Side-chain chemistry at a nanobody interface with glutathione S-transferase

The site considered here, on a glutathione S-transferase from unclassified Betaproteobacteria, poses a problem of mixed chemistry. Its helices and loops interleave positive and negative charges with aromatic and small nonpolar groups, so a binder must cover the nonpolar surface while accommodating the charges beside it. All structures and binding effects below are computed, and only experiments could confirm them.

Target sequence: MIDCYAWKTGNGRKAILMLAECGLPHRIIPIDLSKGEHKTPEYTKINPNQVIPAIIDHDVPGGPLTLFESGAILLYLADKSGKLLPAGARERGTCYQWMFWHSATFVPGVIALHLMAQGRIPREPAQEQAARARARVLYGMLETRLAGSVYLAGNDYCVADVMMAPMLTRRAWHGIDLADFPAVKRWYDAIVARPAAAEAFSDKPLK

Starting nanobody sequence: QVQLQESGGGLVQAGGSLRLSCAASGNLALFYSMGWYRQAPGKEREFVAAISDSGRTDYADSVKGRFTISRDNAKNTVYLQMNSLKPEDTAVYYCASDGEEYWGQGTQVTVSS

Backbone model:
Amino acid sequence: MIDCYAWKTGNGRKAILMLAECGLPHRIIPIDLSKGEHKTPEYTKINPNQVIPAIIDHDVPGGPLTLFESGAILLYLADKSGKLLPAGARERGTCYQWMFWHSATFVPGVIALHLMAQGRIPREPAQEQAARARARVLYGMLETRLAGSVYLAGNDYCVADVMMAPMLTRRAWHGIDLADFPAVKRWYDAIVARPAAAEAFSDKPLK
Amino acid sequence: QVQLQESGGGLVQAGGSLRLSCAASGNLALFYSMGWYRQAPGKEREFVAAISDSGRTDYADSVKGRFTISRDNAKNTVYLQMNSLKPEDTAVYYCASDGEEYWGQGTQVTVSS
Repeated sequence: MIDCYAWKTGNGRKAILMLAECGLPHRIIPIDLSKGEHKTPEYTKINPNQVIPAIIDHDVPGGPLTLFESGAILLYLADKSGKLLPAGARERGTCYQWMFWHSATFVPGVIALHLMAQGRIPREPAQEQAARARARVLYGMLETRLAGSVYLAGNDYCVADVMMAPMLTRRAWHGIDLADFPAVKRWYDAIVARPAAAEAFSDKPLK
Repeated sequence: QVQLQESGGGLVQAGGSLRLSCAASGNLALFYSMGWYRQAPGKEREFVAAISDSGRTDYADSVKGRFTISRDNAKNTVYLQMNSLKPEDTAVYYCASDGEEYWGQGTQVTVSS
């Protein structure tokens, strides 16, 4: 049994999607960010960064395992299930490249736009314009890759796609219309249409 | 900045119908999904319905089969068709963008017995 602490954010949807794709026994435990549930002493013991997602896997030799960081969670679940982790060195390496590109390049490139949208920092016009220009460059990198590849790591859907696709639910904050990025749109629509994507891409509240 | 404005509320008898509209000032095609929420006096705001950019819909159990959400990105408008209305549907109805970042001012729906 895997407990998944999540909310329907770009990051939370990654874990929800991955658990549905893996078919592992799990339950989703909602952490309502609007009520500060991510900042309680109880949740801080699970994730010291006070963010979602996090998991507790109770079915591990040696006792329960607590993990945070969405990329680590996704790789852990792929290894445990034997699903969505490329077997070949080329595809595996490309998968890791895009997962780390997401965390080290994409997210830092758009985070100010998220903070502005959430009211956590001021909407300074020049800063917003520059951040939106950067976001367009980043989506262009995705477009170039996906114009030449079915999925991020090749012909097969994998954990890199699970990591990246949910963040596109925040494209309004990035100032992005997917009509401008047809390969990204084709790829995104294919992922959202998967039966396992139904809960992750639904806007029905977790509670 | 996106602004959302609801309309179409009013007083209706039980069993009747209303169609709510939500006009967006920004490009509605940018949003992954749009939704309707409602708040009755003394209660917390609750989810009613949502529609994604691909047309996938979600409904609260209390309204399934009676309410239909739709969107028209060319008109920057989201609709909620409410049929077979019950007194329990009396609330202020709010339109919201994905992630609940933008909200309208609300439109009152009152269902009399």

Residues are numbered sequentially along each chain, without an antibody numbering scheme. Every change is in the nanobody, and each variant is compared with the template, the best design up to that point, which is initially the starting sequence.

F31L, in CDR1, is computed to be unfavorable. The phenylalanine rests against A172 on a target helix, whereas leucine finds no stable partner, and the neighboring nanobody residue Y32 loses its nonpolar contact with target F201. The smaller side chain probably cannot replace the ring's broad surface.

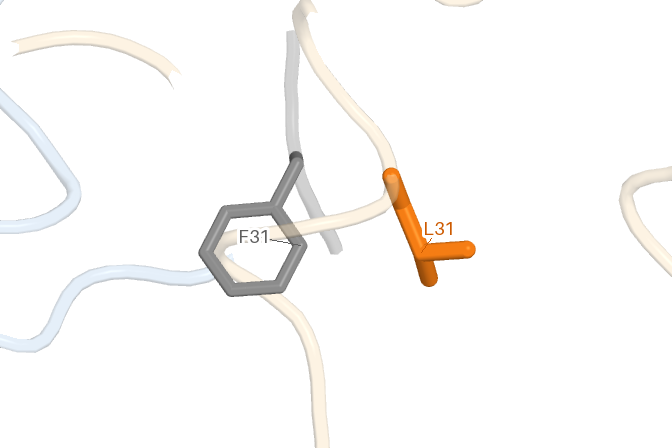
F31L, with the old binder laid onto the new pose and no target residue near enough to draw; close-ups show old side chains in gray, new ones in orange and target residues in blue. These views use one predicted model apiece and draw its polar contacts as dashes; some don't hold up in repeat predictions, and the text doesn't count them.

Computed binding goes down with L30D, also in CDR1. Leucine lies against D177 in a target loop. Aspartate keeps that contact but brings two negative charges together, which is the likely cost.

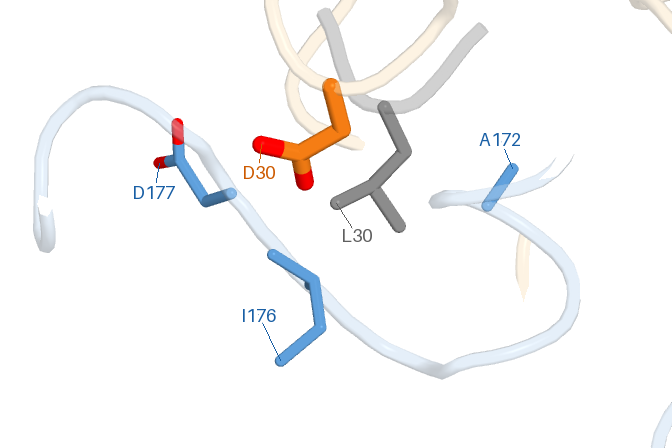
L30D with target residues A172, I176 and D177.

The paired changes A50Y/D98Y, in CDR2 and CDR3, are computed to be strongly unfavorable. In the template, A50 only grazes target D203, and D98 only grazes target T169 and R170. The variant cannot be placed reliably on the target. There may be too little room for the added rings, although neither change can be blamed individually.

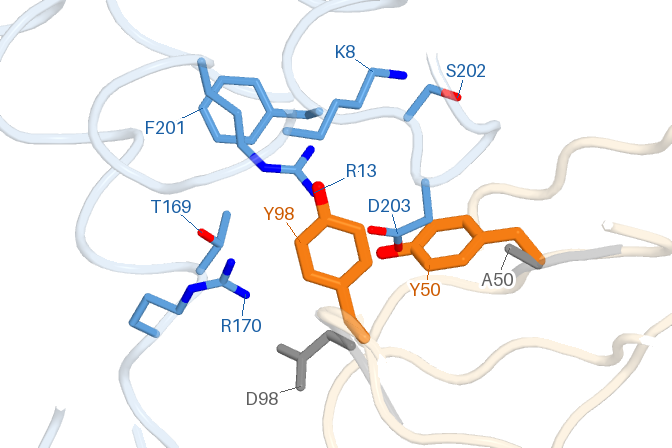
A50Y/D98Y laid onto the earlier design's pose, with target residues including T169, R170 and D203.

With Y32F/R56F, computed binding goes down sharply. Y32, in CDR1, lies against target T169 and F201 and hydrogen-bonds to the F201 backbone. R56, in CDR2, hydrogen-bonds to the backbone of target V192 and touches A198. Phenylalanine side chains can form neither bond, and no dependable pose emerges, but this variant alone cannot show which change matters.

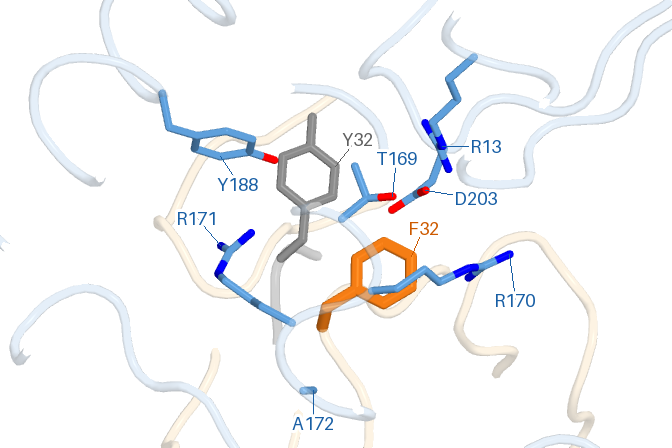
Y32F from the Y32F/R56F variant, with target residues including R13, T169 and Y188.

D53I, in CDR2, is computed to be highly unfavorable. The aspartate forms a salt bridge with R171 on a target helix, and with isoleucine the binding pose becomes uncertain. A branched hydrocarbon offers arginine no countercharge, which suggests that this ion pair helps locate the nanobody.

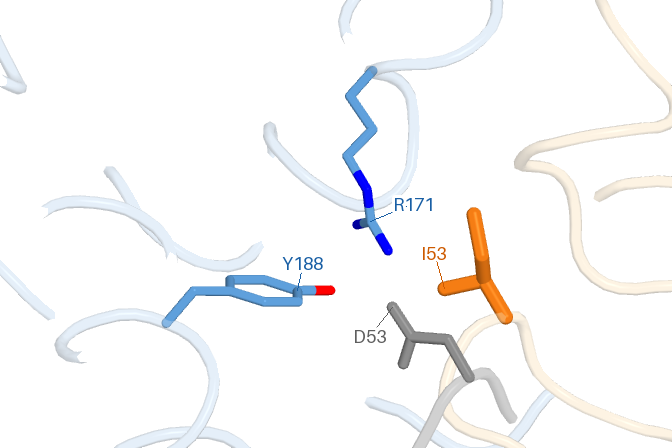
D53I with target residues R171 and Y188.

D58M, also in CDR2, sends computed binding steeply down. D58 hydrogen-bonds to S202 and nestles against S202 and K204 in the target's C-terminal loop. The methionine variant has no well-defined pose, perhaps because a longer, nonpolar side chain is a poor match for this polar stretch.

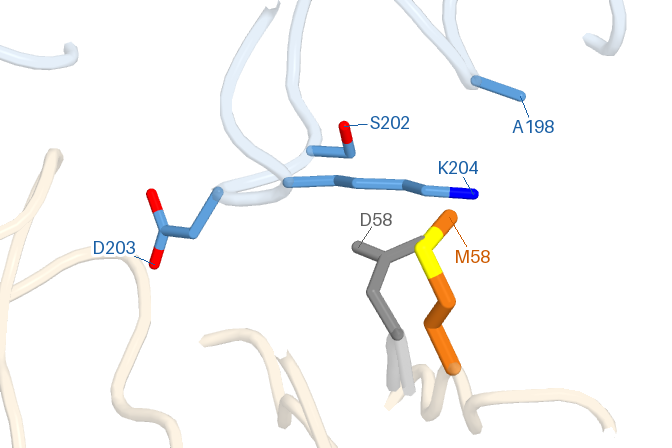
D58M with target residues A198, S202, D203 and K204.

Y32F on its own is computed to be favorable, and it enters the template. The ring stays against target T169 and F201, although the hydroxyl and its backbone hydrogen bond are gone. Elsewhere, nanobody D53 gains a hydrogen bond to target Y188, and the backbone of nanobody Y59 gains one to target K204. Removing the hydroxyl may let the interface settle more comfortably. The result also points to R56F as the likely liability in the earlier pair.

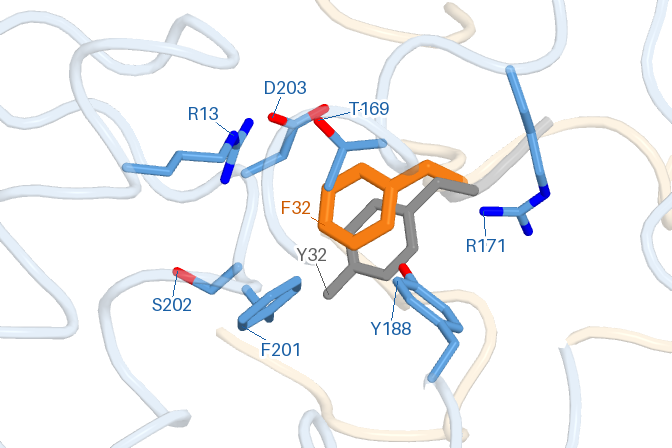
Y32F with target residues including R13, T169, Y188 and F201.

Computed binding goes up with E100G/E101Y, in CDR3, and both changes are carried forward. Position 100 has no persistent target contact before or after. E101 forms a salt bridge with target R123 and a hydrogen bond to W173, while the tyrosine instead lies across target A117, A172 and W173. Covering this largely nonpolar patch may outweigh the lost polar bonds, but the glycine also removes a charge and frees the backbone, so the credit cannot be divided.

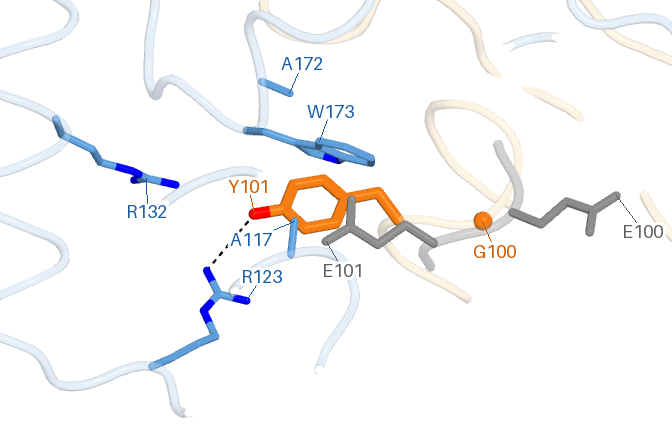
E100G/E101Y with target residues including A117, R123, A172 and W173.

L30S/Y101D is computed to be roughly neutral, and the template is retained. Position 30 exchanges its contact with target D177 for a backbone hydrogen bond to target R171. Aspartate at 101 gives up target A117 and A172, but forms a salt bridge with R170 and both touches and hydrogen-bonds to W173. Polar contacts may substitute for nonpolar ones here, or a gain at one position may mask a loss at the other.

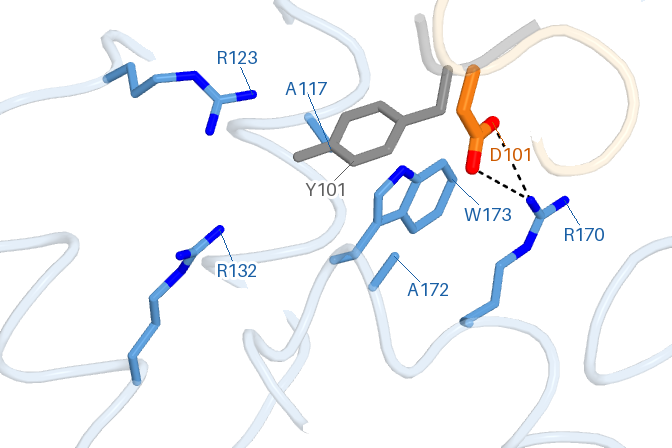
Y101D from the L30S/Y101D variant, with target residues including R170, A172 and W173.

L30D, introduced into the current template, is computed to be strongly unfavorable. Aspartate again replaces leucine beside target D177. This time the salt bridge between nanobody D61 and target K204 also disappears, as does the contact between nanobody Y101 and target A172. Since serine is tolerated in the preceding pair, charge repulsion is a more plausible cause than the loss of leucine.

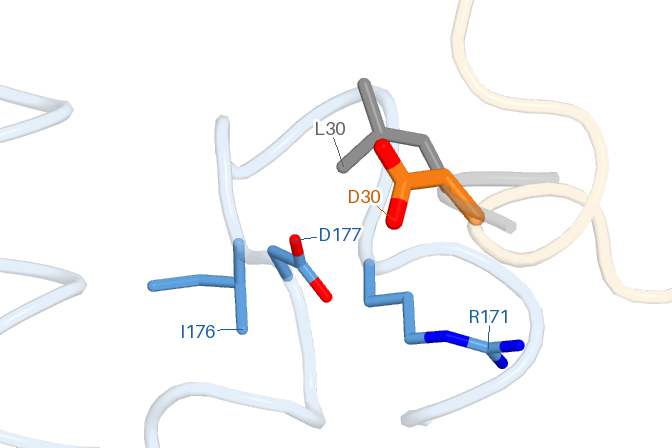
L30D with target residues R171, I176 and D177.

S52L, in CDR2, is computed to be favorable and joins the template. Serine scarcely reaches target F201, whereas leucine sits against S202 and D203, apparently filling space along the loop. Nearby contacts redistribute: nanobody F32 and S33 give up some packing against this loop, while F47 and D58 gain some. Framework residue E44 also acquires a salt bridge with target K35, so the benefit may not be purely local.

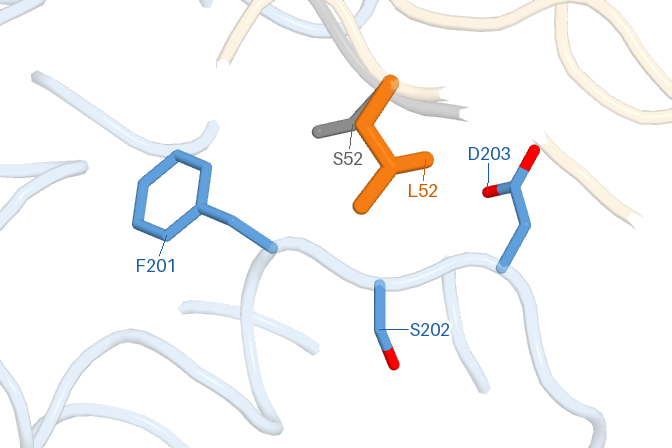
S52L with target residues F201, S202 and D203.

For S33Y, in CDR1, computed binding goes down substantially. The small serine hydrogen-bonds to target D203, while the tyrosine variant yields no trustworthy pose. Tyrosine also has a hydroxyl, but carries it on a bulky ring that probably cannot fit the same space.

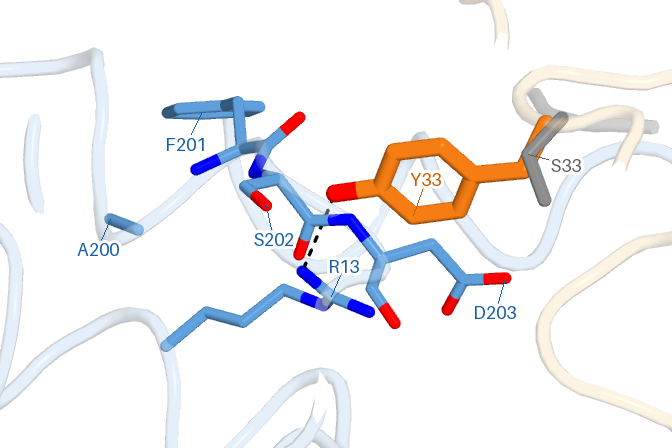
S33Y with target residues including R13, F201, S202 and D203.

R56I is computed to be markedly unfavorable. Arginine reaches the backbone of target V192 and lies along A198, but isoleucine holds no lasting contact, and nanobody F47 and L52 lose touch with target D203. Together with the pair containing R56F, this suggests that the position needs a long side chain able to donate hydrogen bonds.

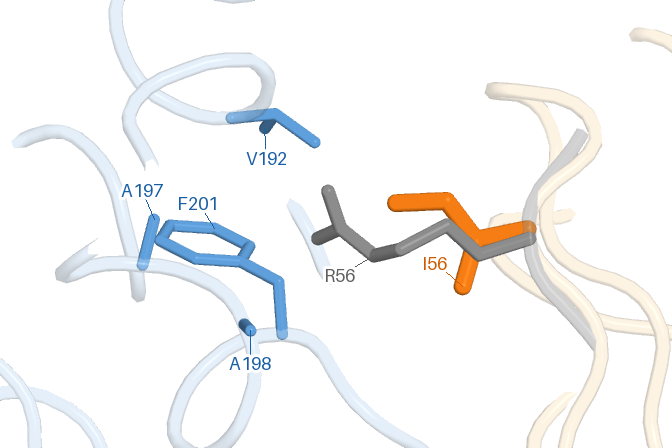
R56I with target residues V192, A197, A198 and F201.

Computed binding goes down with F31M. In this template, F31 rests on target A172 and its backbone hydrogen-bonds to R171, whereas methionine only brushes both. Nanobody R56 also shifts its backbone hydrogen bond from target V192 to A198. As with leucine, hydrophobicity alone seems insufficient without the flat, rigid ring.

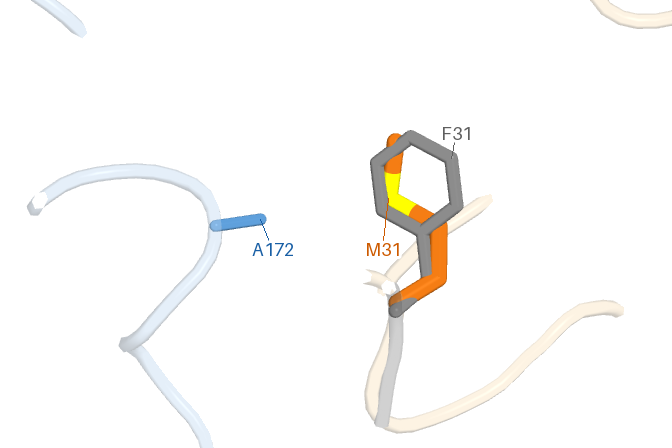
F31M with target residue A172.

D53H is computed to be unfavorable. Aspartate pairs with target R171 and both hydrogen-bonds to and touches Y188, while histidine keeps only a marginal contact with R171. The backbone bond from nanobody F31 to R171 and the salt bridge from E44 to target K35 are lost too. Neither histidine nor isoleucine supplies a negative charge, which appears to be what this position needs.

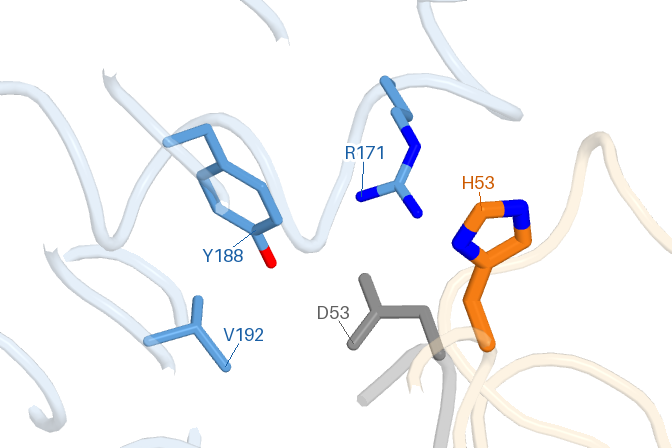
D53H with target residues R171, Y188 and V192.

The best design overall carries Y32F/S52L/E100G/E101Y. Its computed binding is far better than that of the starting nanobody, and its interface is predicted with confidence.

Final nanobody sequence: QVQLQESGGGLVQAGGSLRLSCAASGNLALFFSMGWYRQAPGKEREFVAAILDSGRTDYADSVKGRFTISRDNAKNTVYLQMNSLKPEDTAVYYCASDGGYYWGQGTQVTVSS

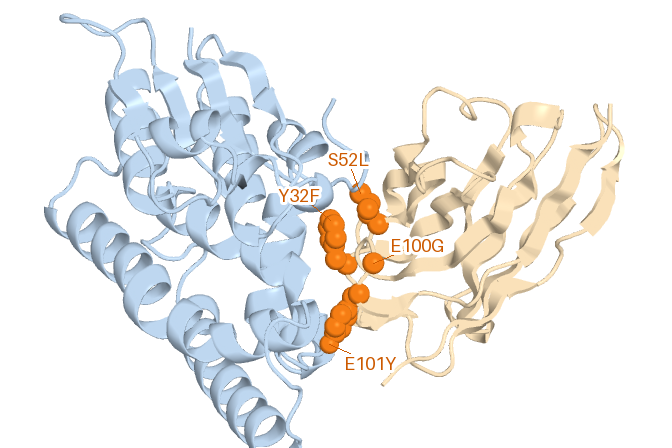
The final complex, with the target in pale blue, the binder in pale orange and side chains that differ from the start as orange spheres.

The predictions favor a binder that combines precise polar anchors with well-fitted nonpolar side chains. The anchors are an aspartate at nanobody position 53 for target R171 and Y188, an arginine at 56 for the V192 backbone, a small hydrogen-bonding residue at 33 for D203, and an aspartate at 58 beside S202 to K204. Framework E44 and D61 add modelled salt bridges to target K35 and K204, though neither is varied here.

For nonpolar contact, the predictions favor phenylalanine at 31 against target A172, phenylalanine at 32 against T169 and F201, and leucine at 52 along the C-terminal loop. Tyrosine at 101, introduced with glycine at 100, covers the patch around target W173, where aspartate may be an alternative. The predictions argue against a negative charge at 30 beside target D177, leucine or methionine at 31, a bulky ring at 33, tyrosines at 50 and 98 together, and hydrophobic replacements for the polar anchors.